# Side-chain replacements in a nanobody against an antibiotic biosynthesis monooxygenase

The surface this nanobody covers, on an antibiotic biosynthesis monooxygenase from Alphaproteobacteria, is part helix and part β-strand, with acidic side chains around a patch of hydrophobic ones. Every structure here is computed, and calling a design better or worse reflects a prediction about its interface, not an affinity measurement.

Target sequence: MYKFIITIDCEPGTRARILARAPEAQKATRSEPGCLEYDFYACTDNPDRLVFVEAWIDEAAHAFHMEQAHTKSFISYHEQFHERFSFETINVAGSGRDEEQDHDD

Starting nanobody: QVQLQESGGGLVQAGGSLRLSCAASGRTHLIFDMGWFRQAPGKEREFVATVNRYTGRTVYADFVKGRFTLSRDNAKNMVYLQMNSLKPEDTAVYYCGASNISAREIRKSDIAYWGQGTQVTVSS

This is the structural model for those sequences.
């Protein structure tokens, strides 16, 4: 399983624009082979922070997702509103920004 | 695990041009921002330019002032820094950097992977 958390710090007043597109993004993504979770969360006490959690059967399923037209379109849309976008994987051990496992070519 | 390999550094006279290249290999789907930092002797490593590999949006340091252009070739996982109108002040080791973060102001601490660096020397 390949799971990660994405945090978006939005420009003031723009989180709602991203969330308005979330149902369409969820429907398209959840229909993809190997998608296990694709959920959006609004921070309750920071109106400019959005978090979403993704889980995929493996890294290859996520790589396929990143190549899809609907994914690229949605990223292009929400990037215009965020000041910062971070991606953090959830692993059993030795996880983080430094990958410890070899990935096959 | 991501490896970065720079090339294209060298010696050039003031007013000249150089093109730096950086190739990414390994788990490159983990990279969102990729670009260049530089470090002159006795100075902190400083931001030059980055590009978001999915959208192509570029960010440049103020001192670039249109003299440097960052471009990418996604099929080859490459980024290029075209440096024109070079000045002696541009003399530094240039490092390719890659991050799991995309930001309007990417910081040195945000960089997850560094290349070995390539020397750029601009003579007066």
């Amino acid at each position: 399983m390949y799971k990660f958390i994405i945090t978006i710090d939005c420009e003031p007043g723009t989180r709602a624009r991203i969330l308005a597109r979330a149902p369409e993004a969820q429907k398209a993504t959840r229909s993809e082979p190997g998608c296990l979770e694709y959920d959006f969360y609004a921070c309750t006490d920071n109106p400019d922070r959005l978090v979403f959690v993704e889980a995929w059967i493996d890294e290859a399923a996520h790589a396929f997702h990143m190549e899809q037209a609907h994914t690229k379109s949605f990223i292009s849309y929400h990037e215009q509103f965020h000041e910062r976008f971070s991606f953090e994987t959830i692993n059993v051990a030795g996880s983080g920004r430094d990958e410890e496992q070899d990935h096959d070519d | 695990q991501v490896q970065l390999q720079e090339s294209g550094g060298g010696l050039v006279q003031a007013g000249g041009s150089l093109r730096l290249s950086c190739a990414a290999s390994g788990r490159t789907h983990l990279i969102f921002d990729m670009g260049w930092f530089r470090q002159a002797p006795g100075k902190e490593r400083e931001f030059v330019a980055t590009v978001n590999r999915y959208t192509g949006r570029t960010v440049y340091a103020d001192f670039v002032k249109g003299r440097f252009t960052l471009s990418r070739d996604n099929a080859k996982n490459m980024v290029y820094l075209q440096m024109n109108s070079l000045k002696p002040e541009d003399t530094a080791v240039y490092y390719c950097g890659a991050s799991n973060i995309s930001a309007r102001e990417i910081r040195k601490s945000d960089i997850a992977y560094w290349g070995q660096g390539t020397q750029v020397t601009v003579s007066s």

Numbering is sequential along each chain, with no antibody scheme applied. In the starting model, CDR1 lies against the target's Glu59, Met66, Phe85 and Phe87. CDR2 meets helical Glu79, and CDR3 runs along the strand from Glu83 to Phe87. Each candidate is built on the current lead, initially this design, and compared with it.

## A103K

With A103K in CDR3, predicted binding is weaker. The binder's Ala103 rests against target Arg84, whereas the lysine variant cannot be placed reliably. A long, positive side chain beside an arginine is a plausible cause. Alanine stays.

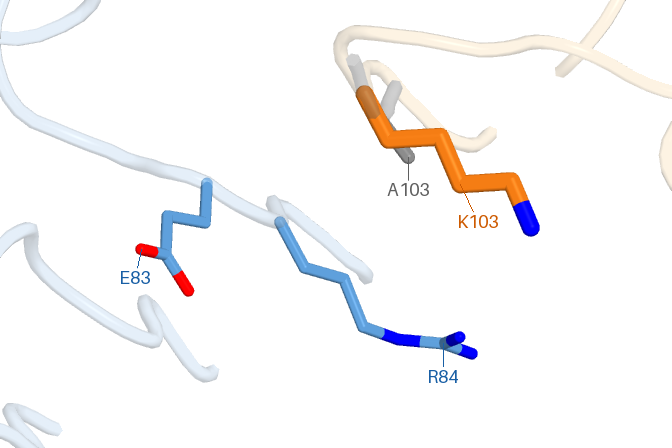
A103K near target Glu83 and Arg84, with the old side chain gray, the new one orange and target residues blue. These views use one predicted model apiece and draw its polar contacts as dashes; some don't hold up in repeat predictions, and the text doesn't count them.

## T55G

The CDR2 replacement T55G is predicted to bind more tightly and becomes the current lead. The binder's Thr55 hydrogen-bonds to and leans on target Glu79, which glycine only grazes. However, the backbone of binder Arg53 now bonds to Glu79, while Tyr54 reaches target Lys72 and His29 reaches target Met66.

Glycine allows backbone angles that threonine resists, so the loop may settle better. The gain comes even though binder Asn100 loses its hydrogen bonds to target Phe87.

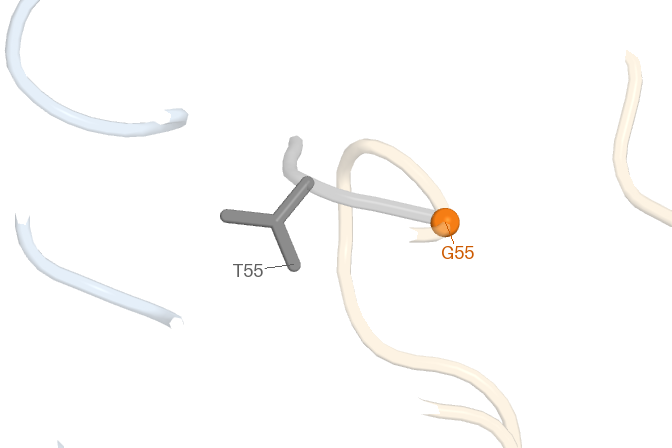
T55G with the old binder laid onto the new pose and no target residue close enough to draw.

## S102Y

Predicted affinity is far lower with S102Y, so serine is retained. The binder's Ser102 in CDR3 pairs backbone to backbone with target Phe85, and the tyrosine variant has no dependable pose. Such pairing holds the chains close together, probably leaving too little room for a ring.

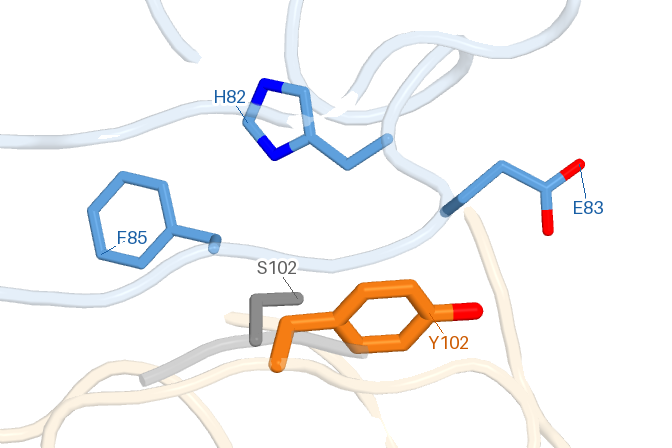
S102Y beside target His82, Glu83 and Phe85.

## R27I

R27I in CDR1 is predicted to destabilize the complex greatly and is dropped. The binder's Arg27 forms a salt bridge with target Glu59, but isoleucine keeps no consistent contact. The pose shifts, and binder His29 loses target Glu59 and Ala63. New contacts with the target's Phe85 and Phe87 do not compensate, suggesting that the charge pair positions this end of the nanobody.

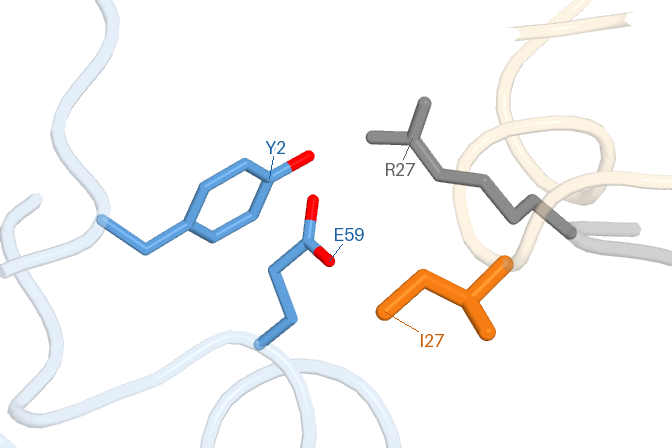
R27I with target Tyr2 and Glu59.

## R107K

R107K leaves predicted binding essentially unchanged, and the lead keeps arginine. The binder's Arg107 in CDR3 sits near the like charge of target Arg84, while lysine makes no lasting contact. Any relief may be offset elsewhere, since binder Asn52 loses its hydrogen bond to target Glu79 and binder Arg104 no longer lies against target Glu11.

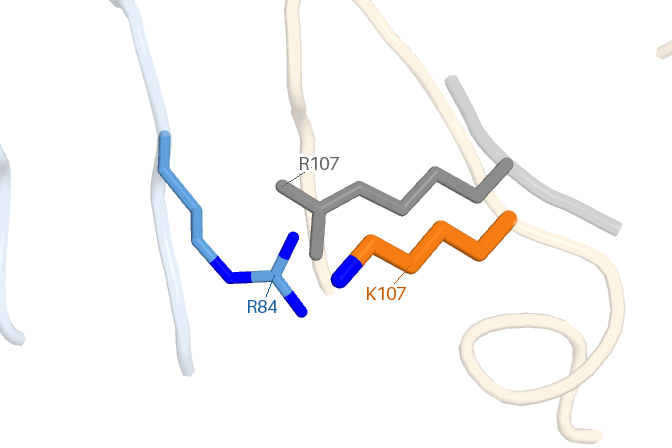
R107K next to target Arg84.

## N52Y

N52Y is predicted to stabilize the complex and is carried forward. The binder's Asn52 in CDR2 touches and hydrogen-bonds to target Glu79. Tyrosine stays against Glu79, extends to target His82 and bonds to that residue's backbone. The backbones of binder Gly55 and Gly56 also gain hydrogen bonds to Glu79.

A ring with a polar tip seems to suit this spot, covering more surface while the loop's backbone satisfies the carboxylate.

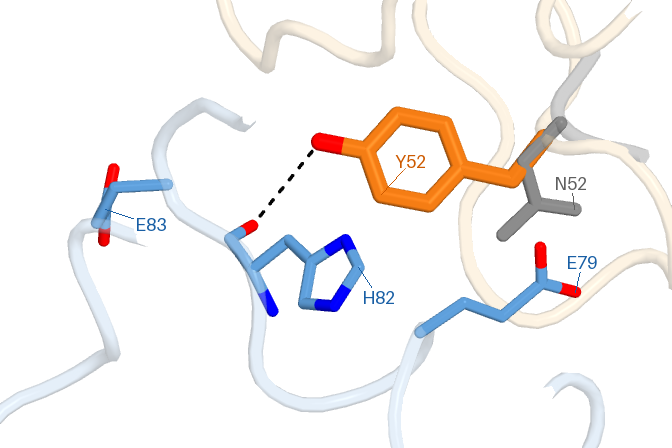
N52Y among target Glu79, His82 and Glu83.

## I101W

The I101W candidate is predicted to bind more weakly and is set aside. In CDR3, the binder's Ile101 contacts target Phe85 and Ser86, whereas tryptophan contacts Arg84 and Ser86. The indole may be too bulky to sit as isoleucine does against the strand.

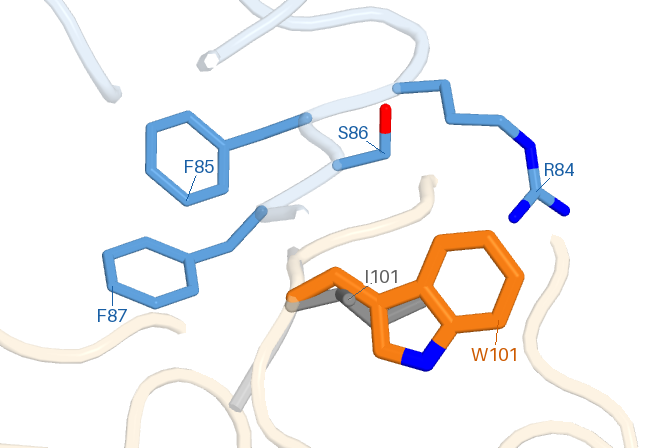
I101W along target Arg84, Phe85, Ser86 and Phe87.

## G56N+I101L+R104K

Predicted affinity is higher with G56N+I101L+R104K, and all three enter the current lead. The binder's Gly56 offers only a backbone hydrogen bond to target Glu79. Asparagine keeps it, adds bonds to Glu79 and the backbone of target Ser76, and nestles against Glu79 and Gln80.

In CDR3, binder Leu101 retains target Ser86 but loses Phe85, and Asn100 gains contact with target Phe87. Binder Lys104 preserves arginine's salt bridge and backbone pairing with target Glu83, but not its bridge to Glu11. The asparagine's contacts are suggestive, though this candidate cannot apportion the credit.

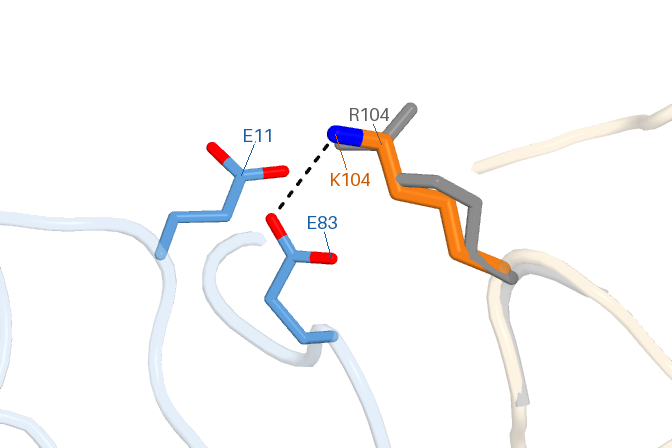
R104K with target Glu11 and Glu83.

## D110Y

D110Y weakens predicted binding, so aspartate remains. The binder's Asp110 in CDR3 forms a salt bridge with target Arg84, which tyrosine reduces to a hydrogen bond. Binder Phe32 also loses target Met66, although Leu30 gains target Phe87. A neutral hydroxyl is probably a poorer partner for arginine than a carboxylate is.

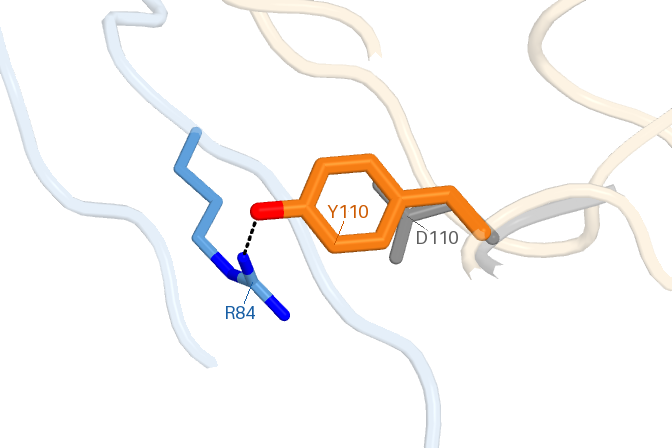
D110Y facing target Arg84.

## F32T

F32T is predicted to bind much more weakly and is not kept. The binder's Phe32 in CDR1 lies against target Met66 and Phe85; with threonine, the model finds no trustworthy arrangement. A short, polar side chain presumably cannot fill the space between these hydrophobic residues.

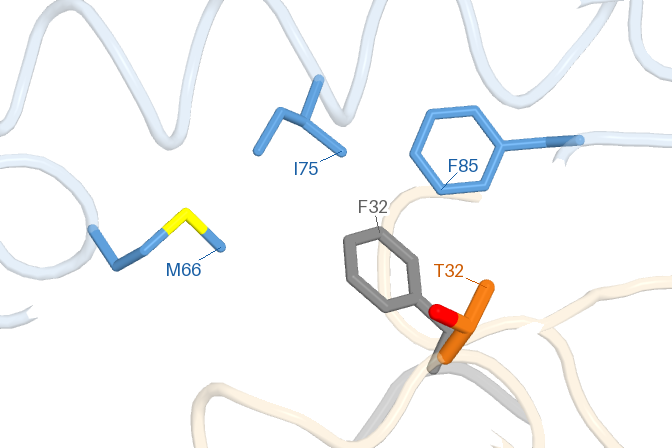
F32T laid onto the earlier design's pose, with target Met66, Ile75 and Phe85.

## H29Y+S102F+K104R

Together, H29Y+S102F+K104R lower predicted affinity sharply, and the lead stands. In the lead, binder His29 touches target Ala63 and Met66, Ser102 bonds to target His82 and Phe85, and Lys104 pairs with target Glu83. The variant's placement is too uncertain to assign contacts.

Earlier leads accommodate Arg104, while a ring at 102 is already unfavorable in S102Y. That makes Phe102 the main suspect, with the effect of Tyr29 unresolved.

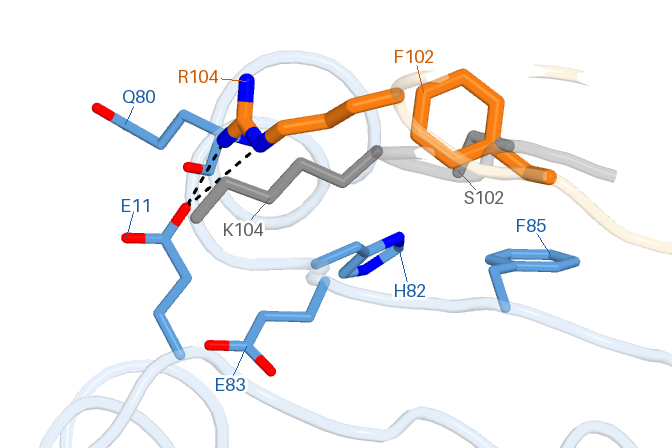
S102F and K104R with target Glu11, Gln80, His82, Glu83 and Phe85.

## N100L

Predicted affinity is about the same with N100L, which is not adopted. Asparagine and leucine at this CDR3 position both rest on target Phe87. They are similar in size, and the extra hydrophobicity brings no evident benefit.

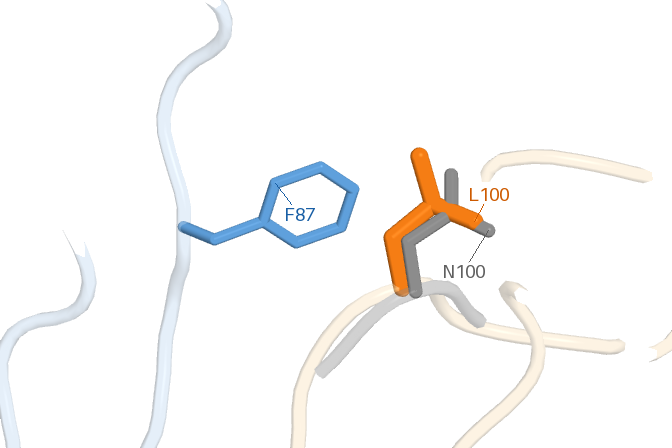
N100L against target Phe87.

## N56I

For N56I, predicted binding is weaker, and asparagine is kept. Isoleucine still touches target Glu79 and Gln80, but the hydrogen bonds from binder Asn56 to Glu79 and the Ser76 backbone disappear. This isolates position 56 and suggests that its polar bonding matters beyond simply filling space.

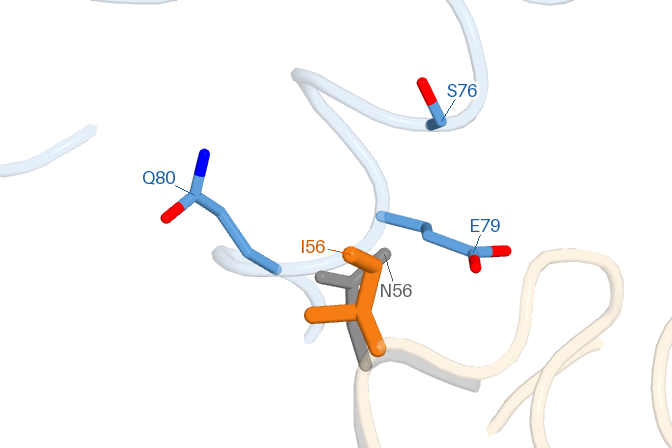
N56I beside target Ser76, Glu79 and Gln80.

## L101W

L101W is predicted to destabilize the complex severely and is discarded. Both side chains touch target Ser86, so the differences lie elsewhere. Binder Phe32, Tyr52 and Asn100 lose target Met66, His82 and Phe87 respectively, while Leu30 picks up Phe87. As with I101W, bulk here appears to disturb how the nanobody sits.

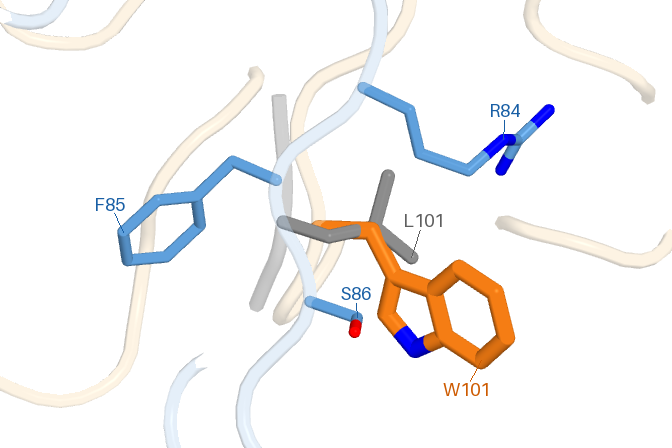
L101W near target Arg84, Phe85 and Ser86.

## S102V+A103G+K104R

The combination S102V+A103G+K104R is predicted to bind far more weakly, leaving the lead unchanged. Binder Val102 keeps the backbone pairing with target Phe85 but lacks serine's hydrogen bond to His82, and binder Tyr52 loses its ring contact with His82 too. Gly103, like alanine, only brushes the target. Binder Arg104 trades the salt bridge with target Glu83 for one with Glu11.

Losing the serine hydroxyl or loosening the loop with glycine could each contribute, but the replacements cannot be separated here.

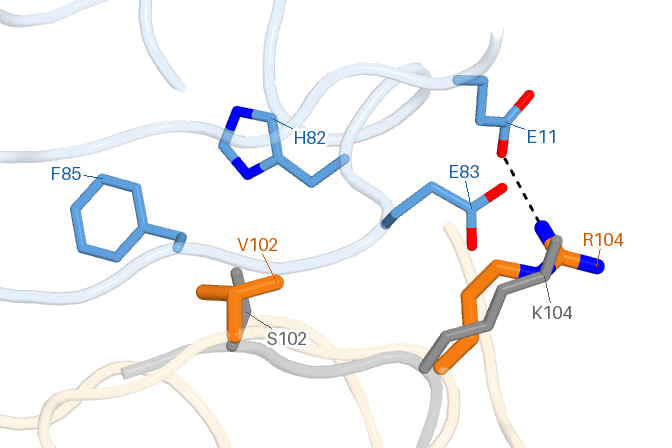
S102V and K104R with target Glu11, His82, Glu83 and Phe85.

## R27Y+F32P+N56D

With R27Y+F32P+N56D, predicted affinity is much lower, and none is retained. No credible pose emerges. The replacements remove the binder's charge partner for target Glu59 and its ring against Met66 and Phe85, and put a negative charge where Asn56 bonds to target Glu79. Each position is sensitive in an earlier single replacement, so any could be responsible.

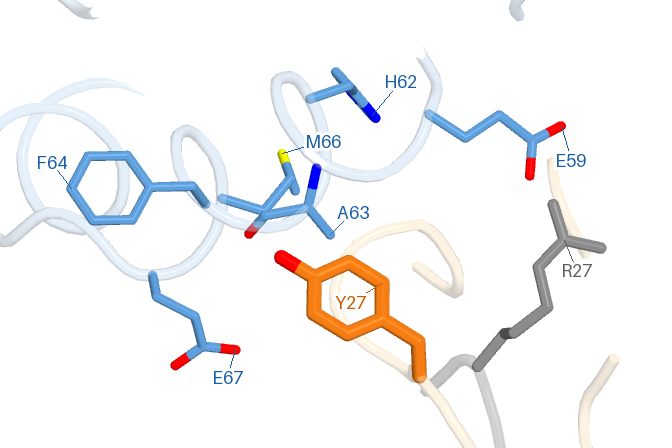
R27Y laid onto the earlier design's pose, with target Glu59, His62, Ala63 and Met66 among the residues drawn.

## The resulting design

The best design overall carries N52Y+T55G+G56N+I101L+R104K. It is predicted to bind far more tightly than the starting nanobody, and its interface is modelled with confidence.

Final sequence: QVQLQESGGGLVQAGGSLRLSCAASGRTHLIFDMGWFRQAPGKEREFVATVYRYGNRTVYADFVKGRFTLSRDNAKNMVYLQMNSLKPEDTAVYYCGASNLSAKEIRKSDIAYWGQGTQVTVSS

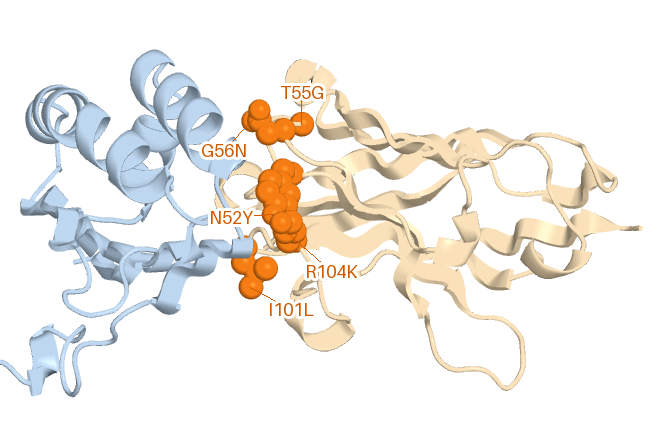
The final complex, with the target pale blue, the binder pale orange and side chains that differ from the start as orange spheres.

## What this target wants from a binder

On the helical side, the predictions favor a positive side chain at binder position 27 for target Glu59, and an aromatic ring at 32 against target Met66 and Phe85. Around target Glu79, they favor a CDR2 that hydrogen-bonds through its backbone, with glycine at 55, tyrosine at 52 reaching target His82, and a neutral amide at 56.

Along the strand, they favor a medium aliphatic residue at binder position 101, small and polar serine at 102, and alanine at 103. Lysine at 104 and aspartate at 110 complement target Glu83 and Arg84, although lysine's advantage over arginine is never isolated. Positions 100 and 107 tolerate the similar-sized replacements tried.

The predictions argue against tryptophan at 101, rings at 102, lysine at 103 and a small residue at 32, and against giving up the salt bridges at 27 and 110 or the hydrogen bonds at 56.